The starting design was a 121-residue nanobody directed at a FimD/PapC C-terminal domain-containing protein from Enterobacteriaceae. It sat against the target's strands and an adjoining loop, using CDR2, CDR3 and its framework. All structures were computed, and each replacement's effect on binding was judged from the modelled interface rather than measured.

Target sequence: MADFNTRVGRRVLMTLLYRGLPVPFGAEAKLKEGGSGIVGDDGQVYLTGVPEEGEISVAWSGAKQCTVHYHLAEQPEGASIIMQEEECH

Starting nanobody sequence: QVQLVESGGGLVQAGGSLRLSCAASGRTFNIDAMGWFRQAPGKEREFVAVVFWGDGSTDYAHSVKGRFTISRDNAKNTVYLQMNSLKPEDTAVYYCAVFRKLRSGGYKLYWGQGTQVTVSS

Predicted structure:
């Protein structure tokens, strides 16, 4: 059994917005710590091992990129997946 | 590429039970997890429960722990949500979700159409 009590890292379903619009389908979101995900519909990306705060690099075709500086909202005990909207600059 | 069909919603009195089902079809290989989310009127969609395909581990939102149980049928790519001791605050549209791992190393999320659960006092 995986025991998450000895390590911090959250599961997060983020909605990424660039200039107020969803980041395009297919963009790659990368945590500074090494986890990654592919942005799906409506700017949504699922990431695991996410620290309570940090930086996500987002890139897509045409050399467009942006950076998310995030701080995860506090969650009640037992919340497994955090849902959070972030601006990507 | 993945179709999700939820069923089992309805009207129930507080204290009652319902069981939701969600069947995934189409490109259902490489499922990482399936889960349930809900959205009450005027509120944002929130996490309810998830089961991970790799090790079968589960997790729940704090508000439903001890009352809701997620389970899966491995052969049918189907997930269930048993909802016991229902409360009026559980009233919402319940959405099934599939988290599929792509060969590129990322994930793609698919949503069902939702099924209404209404809990009356």
């Amino acid at each position: 059994m995986a025991d998450f009590n000895t390590r911090v890292g959250r599961r997060v379903l983020m909605t990424l917005l660039y200039r107020g619009l969803p980041v395009p389908f297919g963009a790659e979101a990368k945590l500074k710590e090494g986890g990654s995900g592919i942005v799906g519909d409506d700017g949504q990306v699922y990431l695991t091992g996410v620290p309570e705060e940090g930086e996500i690099s987002v890139a897509w075709s045409g050399a467009k990129q942006c950076t998310v500086h995030y701080h995860l909202a506090e969650q009640p005990e037992g919340a497994s997946i955090i849902m959070q909207e972030e601006e990507c600059h | 590429q993945v179709q999700l069909v939820e069923s089992g919603g309805g009207l129930v009195q507080a204290g009652g039970s319902l069981r939701l089902s969600c069947a995934a079809s189409g490109r259902t290989f490489n499922i990482d997890a399936m889960g349930w989310f809900r959205q009450a009127p005027g509120k944002e969609r929130e996490f309810v429960a998830v089961v991970f395909w790799g090790d079968g581990s589960t997790d729940y939102a704090h508000s439903v722990k001890g009352r809701f149980t997620i389970s899966r049928d491995n052969a049918k790519n189907t997930v269930y949500l048993q909802m016991n001791s229902l409360k009026p605050e559980d009233t919402a549209v319940y959405y099934c979700a599939v988290f599929r791992k792509l060969r590129s190393g990322g994930y793609k999320l698919y949503w069902g159409q939702g099924t209404q659960v209404t809990v009356s006092s």

Numbering runs sequentially along each chain and follows no antibody scheme. In CDR3, Phe99 and Tyr107 packed on target Tyr46, Leu102 on Ile38, Lys108 on Phe25 and Leu109 on Leu13. In CDR2, Val50 met target Ile81, Phe52 lay against Arg11, and Asp59 hydrogen-bonded to Ser80. From the framework, Phe37, Phe47, His62 and Lys65 contacted target Met83, Ile81, Glu77 and Gly78 respectively, while Trp111 rested on Leu13 and hydrogen-bonded to Gln44. Each trial was built on and compared with the baseline, the best design up to that point.

Trial 1 combined Ala33Ser in CDR1 with Gly106Ala in CDR3 and was predicted to stabilize the complex greatly. Position 33 had no persistent target contact with either side chain. Gly106 had only grazed target Gly37, whereas Ala106 packed along Ser36, Gly37 and Ile38. A target glycine leaves a strand's backbone exposed, and a methyl group can cover such a spot while also stiffening the binder's loop. That makes Ala106 the likelier contributor, although the replacements were not tested separately. Both entered the baseline.

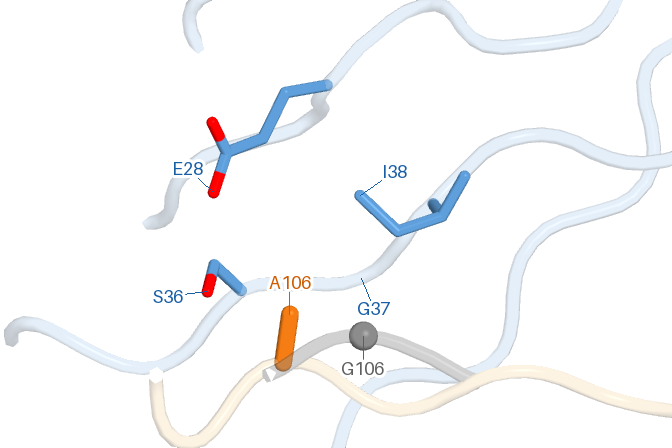
Gly106Ala beside target Glu28, Ser36, Gly37 and Ile38, with the old side chain in gray, the new one in orange and target residues in blue. Only one of the repeated predictions is pictured each time, with dashes for its possible hydrogen bonds; the discussion ignores those that don't recur across predictions.

In trial 2, Gly105Gln and Leu109Lys, both in CDR3, were predicted to destabilize the complex severely. Gly105 had brushed target Ser36 and Leu109 had packed on Leu13, but the variant could not be placed reliably, so its contacts are unknown. A positive charge beside a leucine could be costly, as could the loss of glycine's flexibility. The baseline was retained.

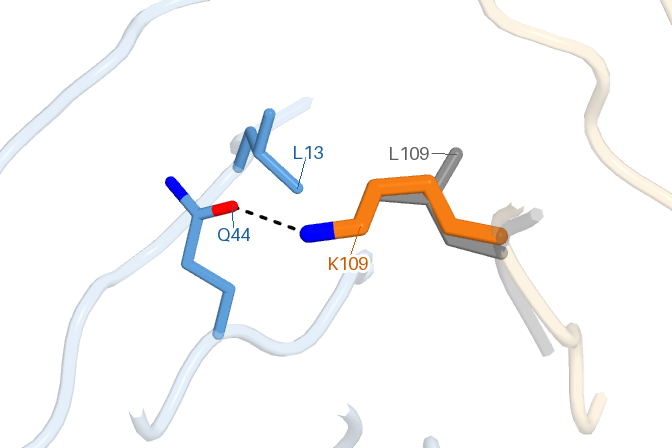
Leu109Lys with target Leu13 and Gln44.

Trial 3 paired Leu102Val with Gly105Glu, and the prediction was a less stable complex. Val102 skimmed target Ile38 just as the leucine had. Glu105 formed backbone hydrogen bonds with target Ser36, and binder Arg103 gained a salt bridge to Glu28. However, binder Ala106 came away from Gly37 and Ile38, suggesting that the new polar contacts did not repay the lost packing. Neither replacement was kept.

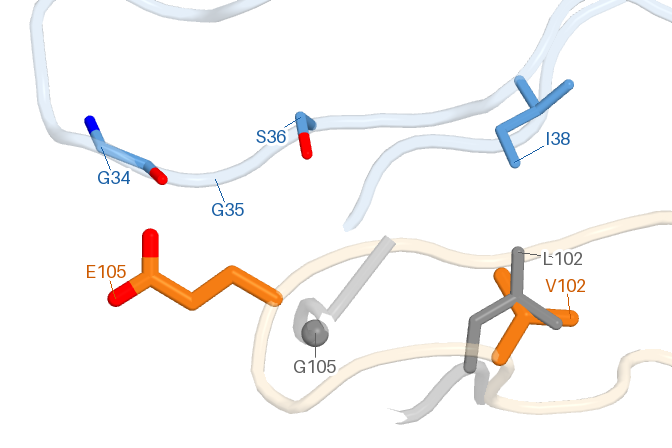
Gly105Glu and Leu102Val near target Gly34, Gly35, Ser36 and Ile38.

Val50Leu in CDR2 and Gly105Leu, tested in trial 4, were predicted to destabilize the complex. Position 50 traded a light touch on target Ser80 for equally light ones on Arg11 and Ile81. Leu105 packed on target Gly35 and hydrogen-bonded to Ser36 through the backbone, and binder Asp59 gained a salt bridge to Arg11. Meanwhile Ala106 lost target Ser36 and Gly37, and Tyr107 lost its backbone bond to Ser36. Position 105 seemed to gain contacts at its neighbors' expense, and the baseline stood.

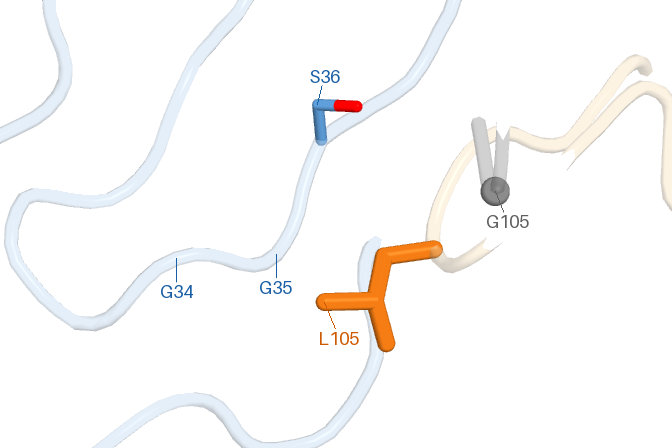
Gly105Leu alongside target Gly34, Gly35 and Ser36.

Trial 5 made the single replacement Gly105Trp, which was predicted to destabilize the complex strongly. Trp105 also made backbone hydrogen bonds to target Ser36, and Ala106 again lost its packing on Ser36 and Gly37. Acidic, aliphatic and aromatic residues at 105 had now all accompanied the loss of Ala106's contact with Gly37. Glycine probably permits a loop shape that seats the alanine on the strand, and it stayed in the baseline.

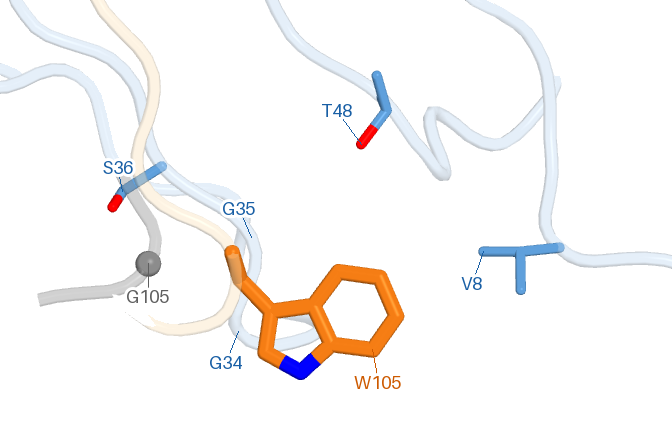
Gly105Trp among target Val8, Gly34, Gly35, Ser36 and Thr48.

For trial 6, the CDR3 replacements Phe99Leu and Leu102Phe gave a predicted drop in the stability of the complex. Leu99 still packed on target Tyr46, but Phe102 lost the leucine's marginal contact with Ile38, and the nanobody shifted. Binder Ser104 and Ala106 moved onto target Phe25, and Lys108 formed a salt bridge with Asp41. In exchange, Phe47 left target Ile81 and Ala106 left Ser36 and Gly37. The earlier placement appeared to fit better, and the pair was discarded.

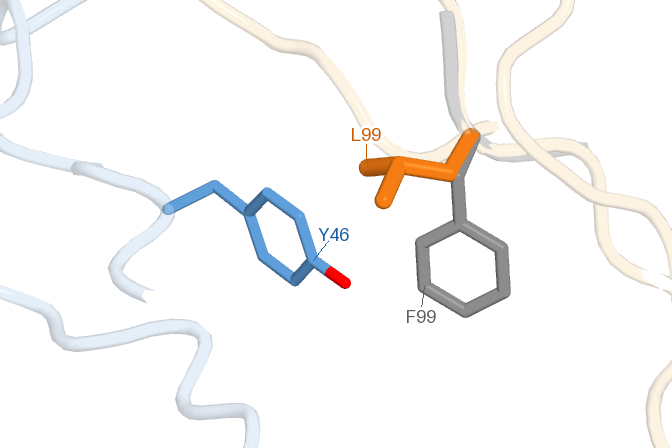
Phe99Leu at target Tyr46, with the old binder superimposed on the new pose.

Trial 7 introduced Tyr107Phe and Leu109Gln, which together were predicted to stabilize the complex. Phe107 preserved the tyrosine's backbone hydrogen bonds to target Ser36 and Ile38 and its packing on Tyr46 and Thr48, so those contacts did not need the hydroxyl. Gln109 gave up packing on target Leu13 for a hydrogen bond to the backbone of Gln44, a role suited to a neutral amide, while binder Trp111 lost its own bond to Gln44. In CDR1, Asp32 gained a salt bridge to target Arg11 and a hydrogen bond to Tyr46, and in CDR2, Phe52 reached Ser80. The benefit could not be assigned to either replacement, and both were carried forward.

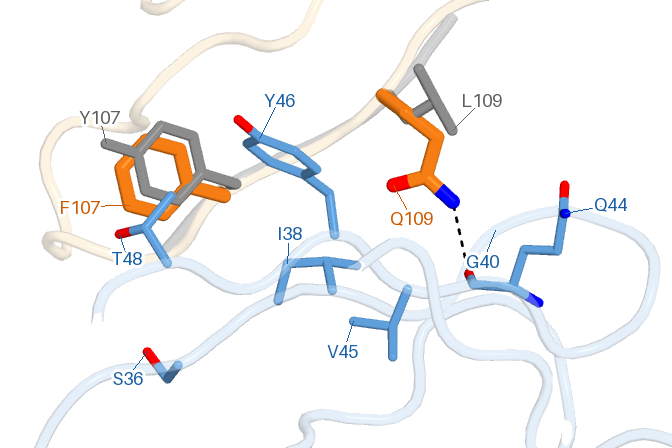
Tyr107Phe and Leu109Gln with target Ser36, Ile38, Gln44, Tyr46 and Thr48.

With Phe99Tyr and Phe107Asn, trial 8 was predicted to destabilize the complex sharply. Both phenylalanines had packed on target Tyr46, with Phe99 also on Leu13 and Phe107 on Thr48. No dependable binding position emerged for the variant. Adding a hydroxyl to one ring and swapping the other for a small amide may have made this patch too polar. The baseline was unchanged.

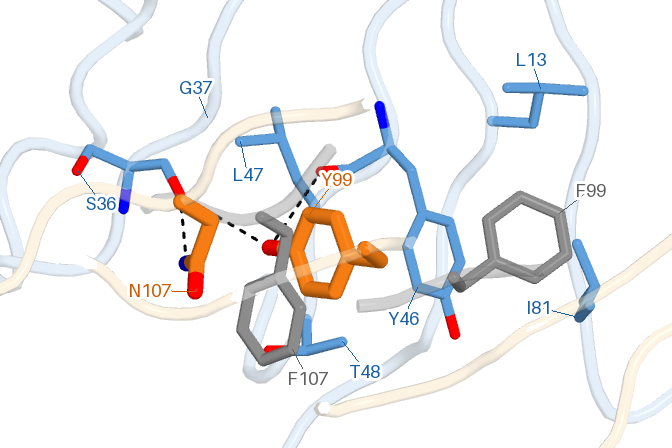
Phe107Asn and Phe99Tyr around target Leu13, Ser36, Tyr46, Thr48 and Ile81.

Trial 9 changed the same positions with Phe99Ser and Phe107Trp, and a large destabilization of the complex was predicted. Here too the model left the nanobody's placement uncertain. Serine would remove most of the nonpolar surface facing target Leu13 and Tyr46, and tryptophan might crowd the backbone pairing with Ser36 and Ile38. Both phenylalanines were retained.

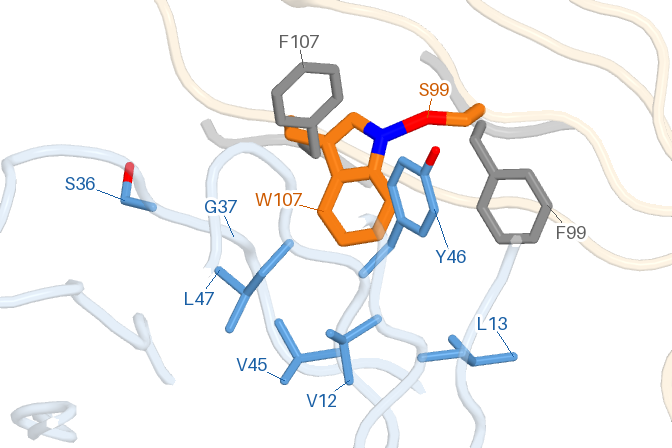
Phe107Trp and Phe99Ser near target Leu13, Ser36, Gly37 and Tyr46, with the variant superimposed on the earlier pose.

Phe52Ile in CDR2, the only replacement in trial 10, was predicted to stabilize the complex. Ile52 kept the packing on target Arg11 but dropped the ring's contact with Ser80. Elsewhere, binder Ser33 gained a hydrogen bond to target Tyr46, and Phe37 packed on Ile81. The smaller, branched side chain may have let the surrounding surface settle closer to the target. This variant became the baseline.

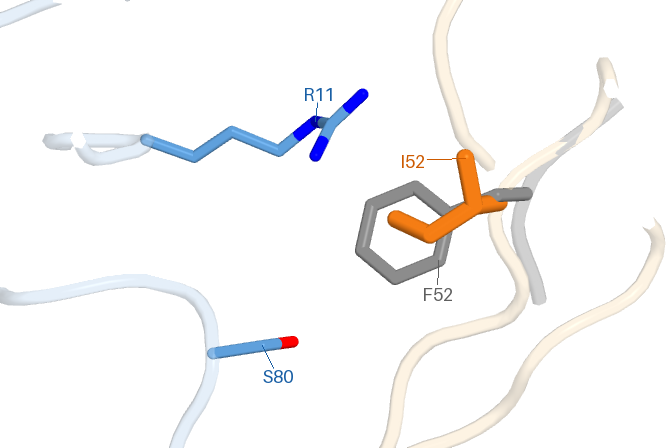
Phe52Ile beside target Arg11 and Ser80.

In trial 11, Asp59Ser and Phe99His were predicted to leave the complex far less stable. Asp59 had packed on target Ala79 and Ser80 and hydrogen-bonded to the Ser80 backbone, while Phe99 had contacted Leu13, Tyr46 and Ile81. The variant bound in a different orientation, with Ser59 on target Ile81 and His99 on Thr48. Shortening a hydrogen-bond acceptor and making a nonpolar ring polar plausibly loosened separate anchors at once. Neither replacement was adopted.

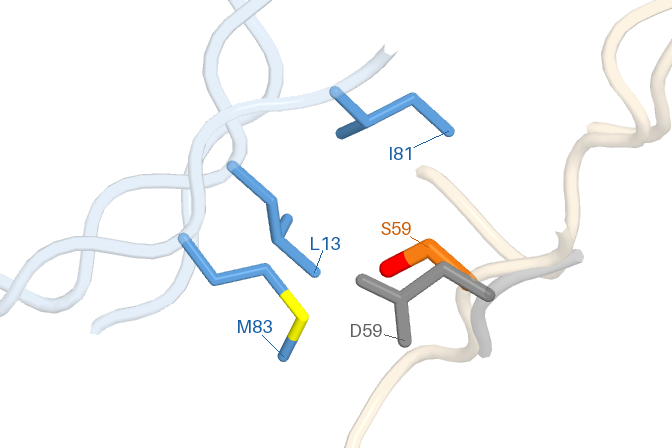
Asp59Ser with target Leu13, Ile81 and Met83, the old binder being superimposed on the new pose.

Trial 12 tested Phe99Met with Gly105Gln and was predicted to destabilize the complex greatly. The modelled placement was too uncertain for contacts to be read. Methionine is hydrophobic but lacks the flat ring that had lain against target Leu13, Tyr46 and Ile81. Replacing Gly105, next to target Ser36, had already been costly on its own, so the methionine's share was unclear. The baseline stayed as it was.

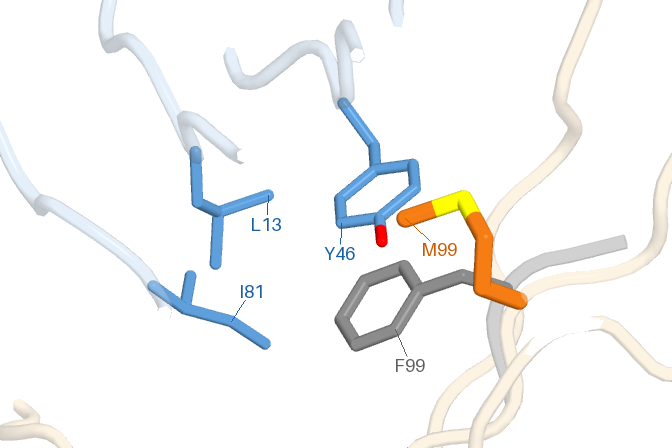
Phe99Met near target Leu13, Tyr46 and Ile81, with the variant superimposed on the earlier pose.

The CDR2 replacements of trial 13, Ile52Phe and Trp53Val, were predicted to destabilize the complex. Position 53 had no lasting target contact before or after. Phe52 stayed on target Arg11 and regained Ser80, but binder Phe37 lost Ile81 and Asp32 lost its packing on Tyr46. This partly reversed trial 10 and supported the idea that a ring at 52 hinders packing elsewhere, though Val53 may have contributed. Both were dropped.

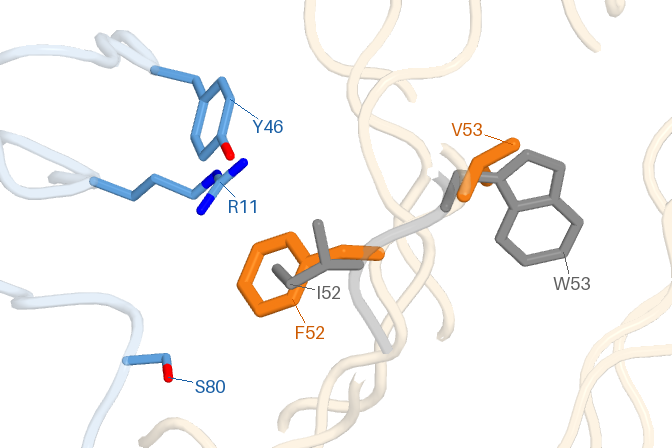
Ile52Phe and Trp53Val with target Arg11, Tyr46 and Ser80.

Trial 14, Lys101Gln in CDR3, left the predicted stability of the complex essentially unchanged. Neither side chain engaged the target consistently, which suggests that the charge mattered little there. Binder Asp59 picked up a hydrogen bond to the backbone of target Ala79 without evident benefit. The baseline was not updated.

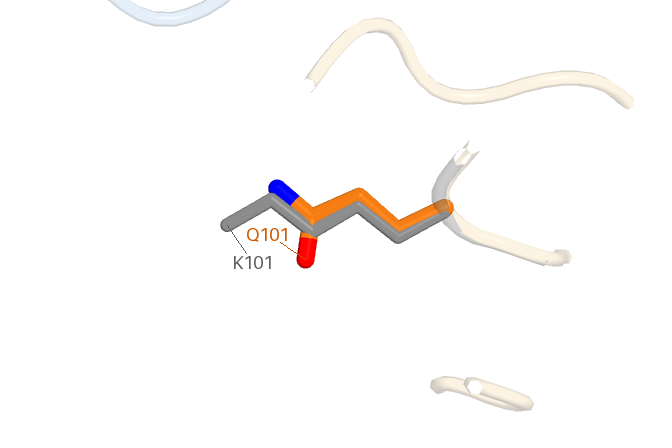
Lys101Gln, with no target residue near enough to be drawn.

Phe99Trp, made alone in trial 15, was predicted to destabilize the complex severely. Trp99 held on to target Tyr46 but lost Leu13 and Ile81. The hydrogen bonds from binder Ser33 to target Tyr46 and from Gln109 to the Gln44 backbone also disappeared, as did Phe37's packing on Ile81. The larger indole probably could not fit where the phenyl ring had, and so disturbed its surroundings. Phe99 remained.

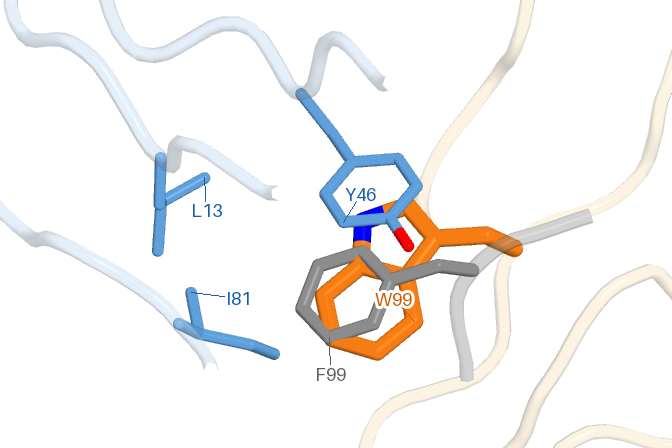
Phe99Trp among target Leu13, Tyr46 and Ile81.

Trial 16 combined Asp55Ser in CDR2 with Lys101Gln, and the pair was predicted to stabilize the complex. Neither position made a sustained target contact, before or after. Binder Phe47 gained packing on target Ser80, and Val50 and Ile52 on Ala79, while Phe99 lost Leu13. Because Lys101Gln alone had been neutral on the same baseline, the gain pointed to Asp55Ser or to the combination. The contacts did not reveal how it acted at a distance. Both replacements joined the baseline.

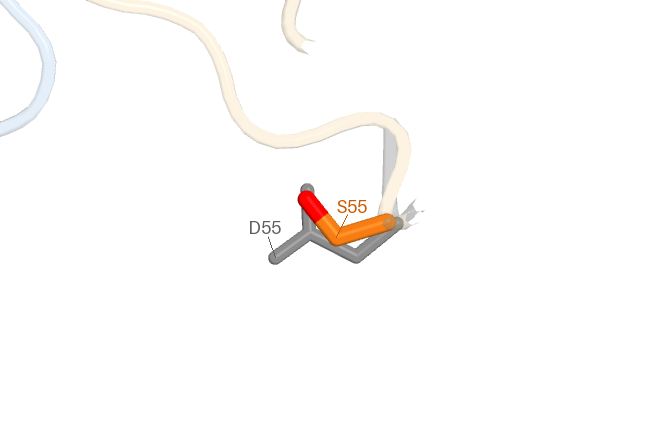
Asp55Ser, with no target residue within drawing range.

In trial 17, Ile52Phe and Gln109Pro brought a large predicted destabilization of the complex. Phe52 kept target Arg11 and exchanged Ala79 for Ser80. Pro109, which cannot donate a hydrogen bond, lost the link to the Gln44 backbone and only skimmed target Ile38, Gly40 and Gln44. Binder Phe99 regained Leu13 and Lys108 reached Ile38, but Ser33 lost its bond to Tyr46, Phe37 left Ile81 and Phe47 left Ser80. The losses at Ser33 and Phe37 mirrored the gains of trial 10, so both replacements may have played a part. The baseline was kept.

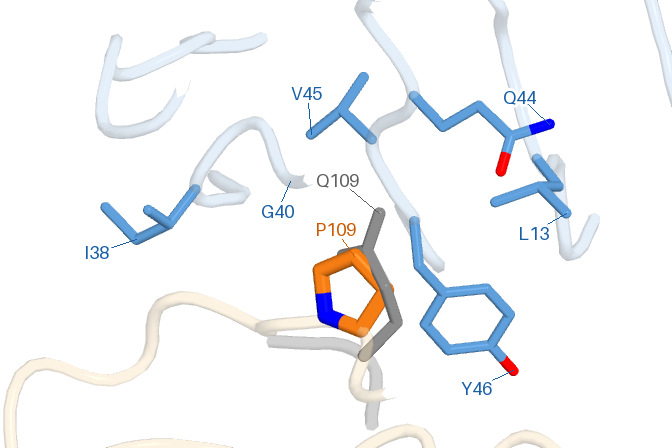
Gln109Pro with target Leu13, Ile38, Gly40, Gln44 and Tyr46.

The best design overall came from trial 16 and carried Ala33Ser, Phe52Ile, Asp55Ser, Lys101Gln, Gly106Ala, Tyr107Phe and Leu109Gln. Its interface was modelled with confidence, and its complex was predicted to be far more stable than the starting one.

Final nanobody sequence: QVQLVESGGGLVQAGGSLRLSCAASGRTFNIDSMGWFRQAPGKEREFVAVVIWGSGSTDYAHSVKGRFTISRDNAKNTVYLQMNSLKPEDTAVYYCAVFRQLRSGAFKQYWGQGTQVTVSS

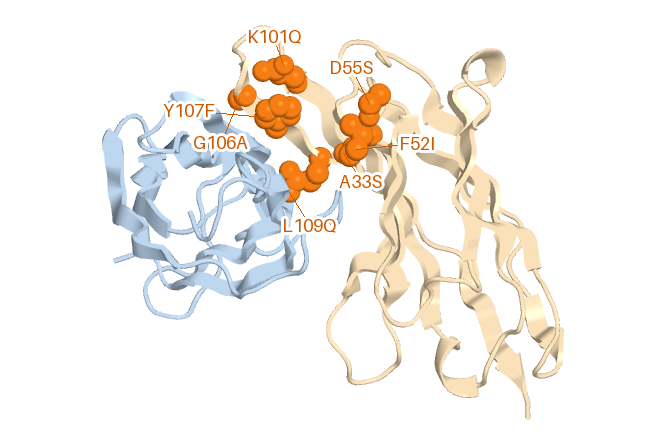
The whole final complex, with the target in pale blue, the binder in pale orange and side chains that differ from the start as orange spheres.

Taken together, the predictions favored a binder that surrounded target Tyr46, with phenylalanines at 99 and 107 packing against it and Asp32 and Ser33 supplying hydrogen bonds. Along target Ser36 to Ile38, they favored glycine at 105, alanine at 106 and backbone pairing through 107. Target Arg11 was best met by Asp32's negative charge and a compact isoleucine at 52, and the Gln44 backbone by glutamine at 109. Framework Phe37, Phe47 and Trp111 covered the nonpolar patch of target Leu13, Ile81 and Met83, while Asp59 hydrogen-bonded to the loop at Ala79 and Ser80. Away from the interface, serine at 55 was favored alongside glutamine at 101. Binder Glu44 remained close to target Glu85, a possible repulsion that was never tested.

The predictions argued against replacing Phe99 or Gly105 and against restoring a ring at 52. Asparagine or tryptophan at 107, lysine or proline at 109 and serine at 59 also fared poorly, though only in combination with other replacements. New salt bridges and hydrogen bonds did not compensate when Ala106 was displaced from the target strand.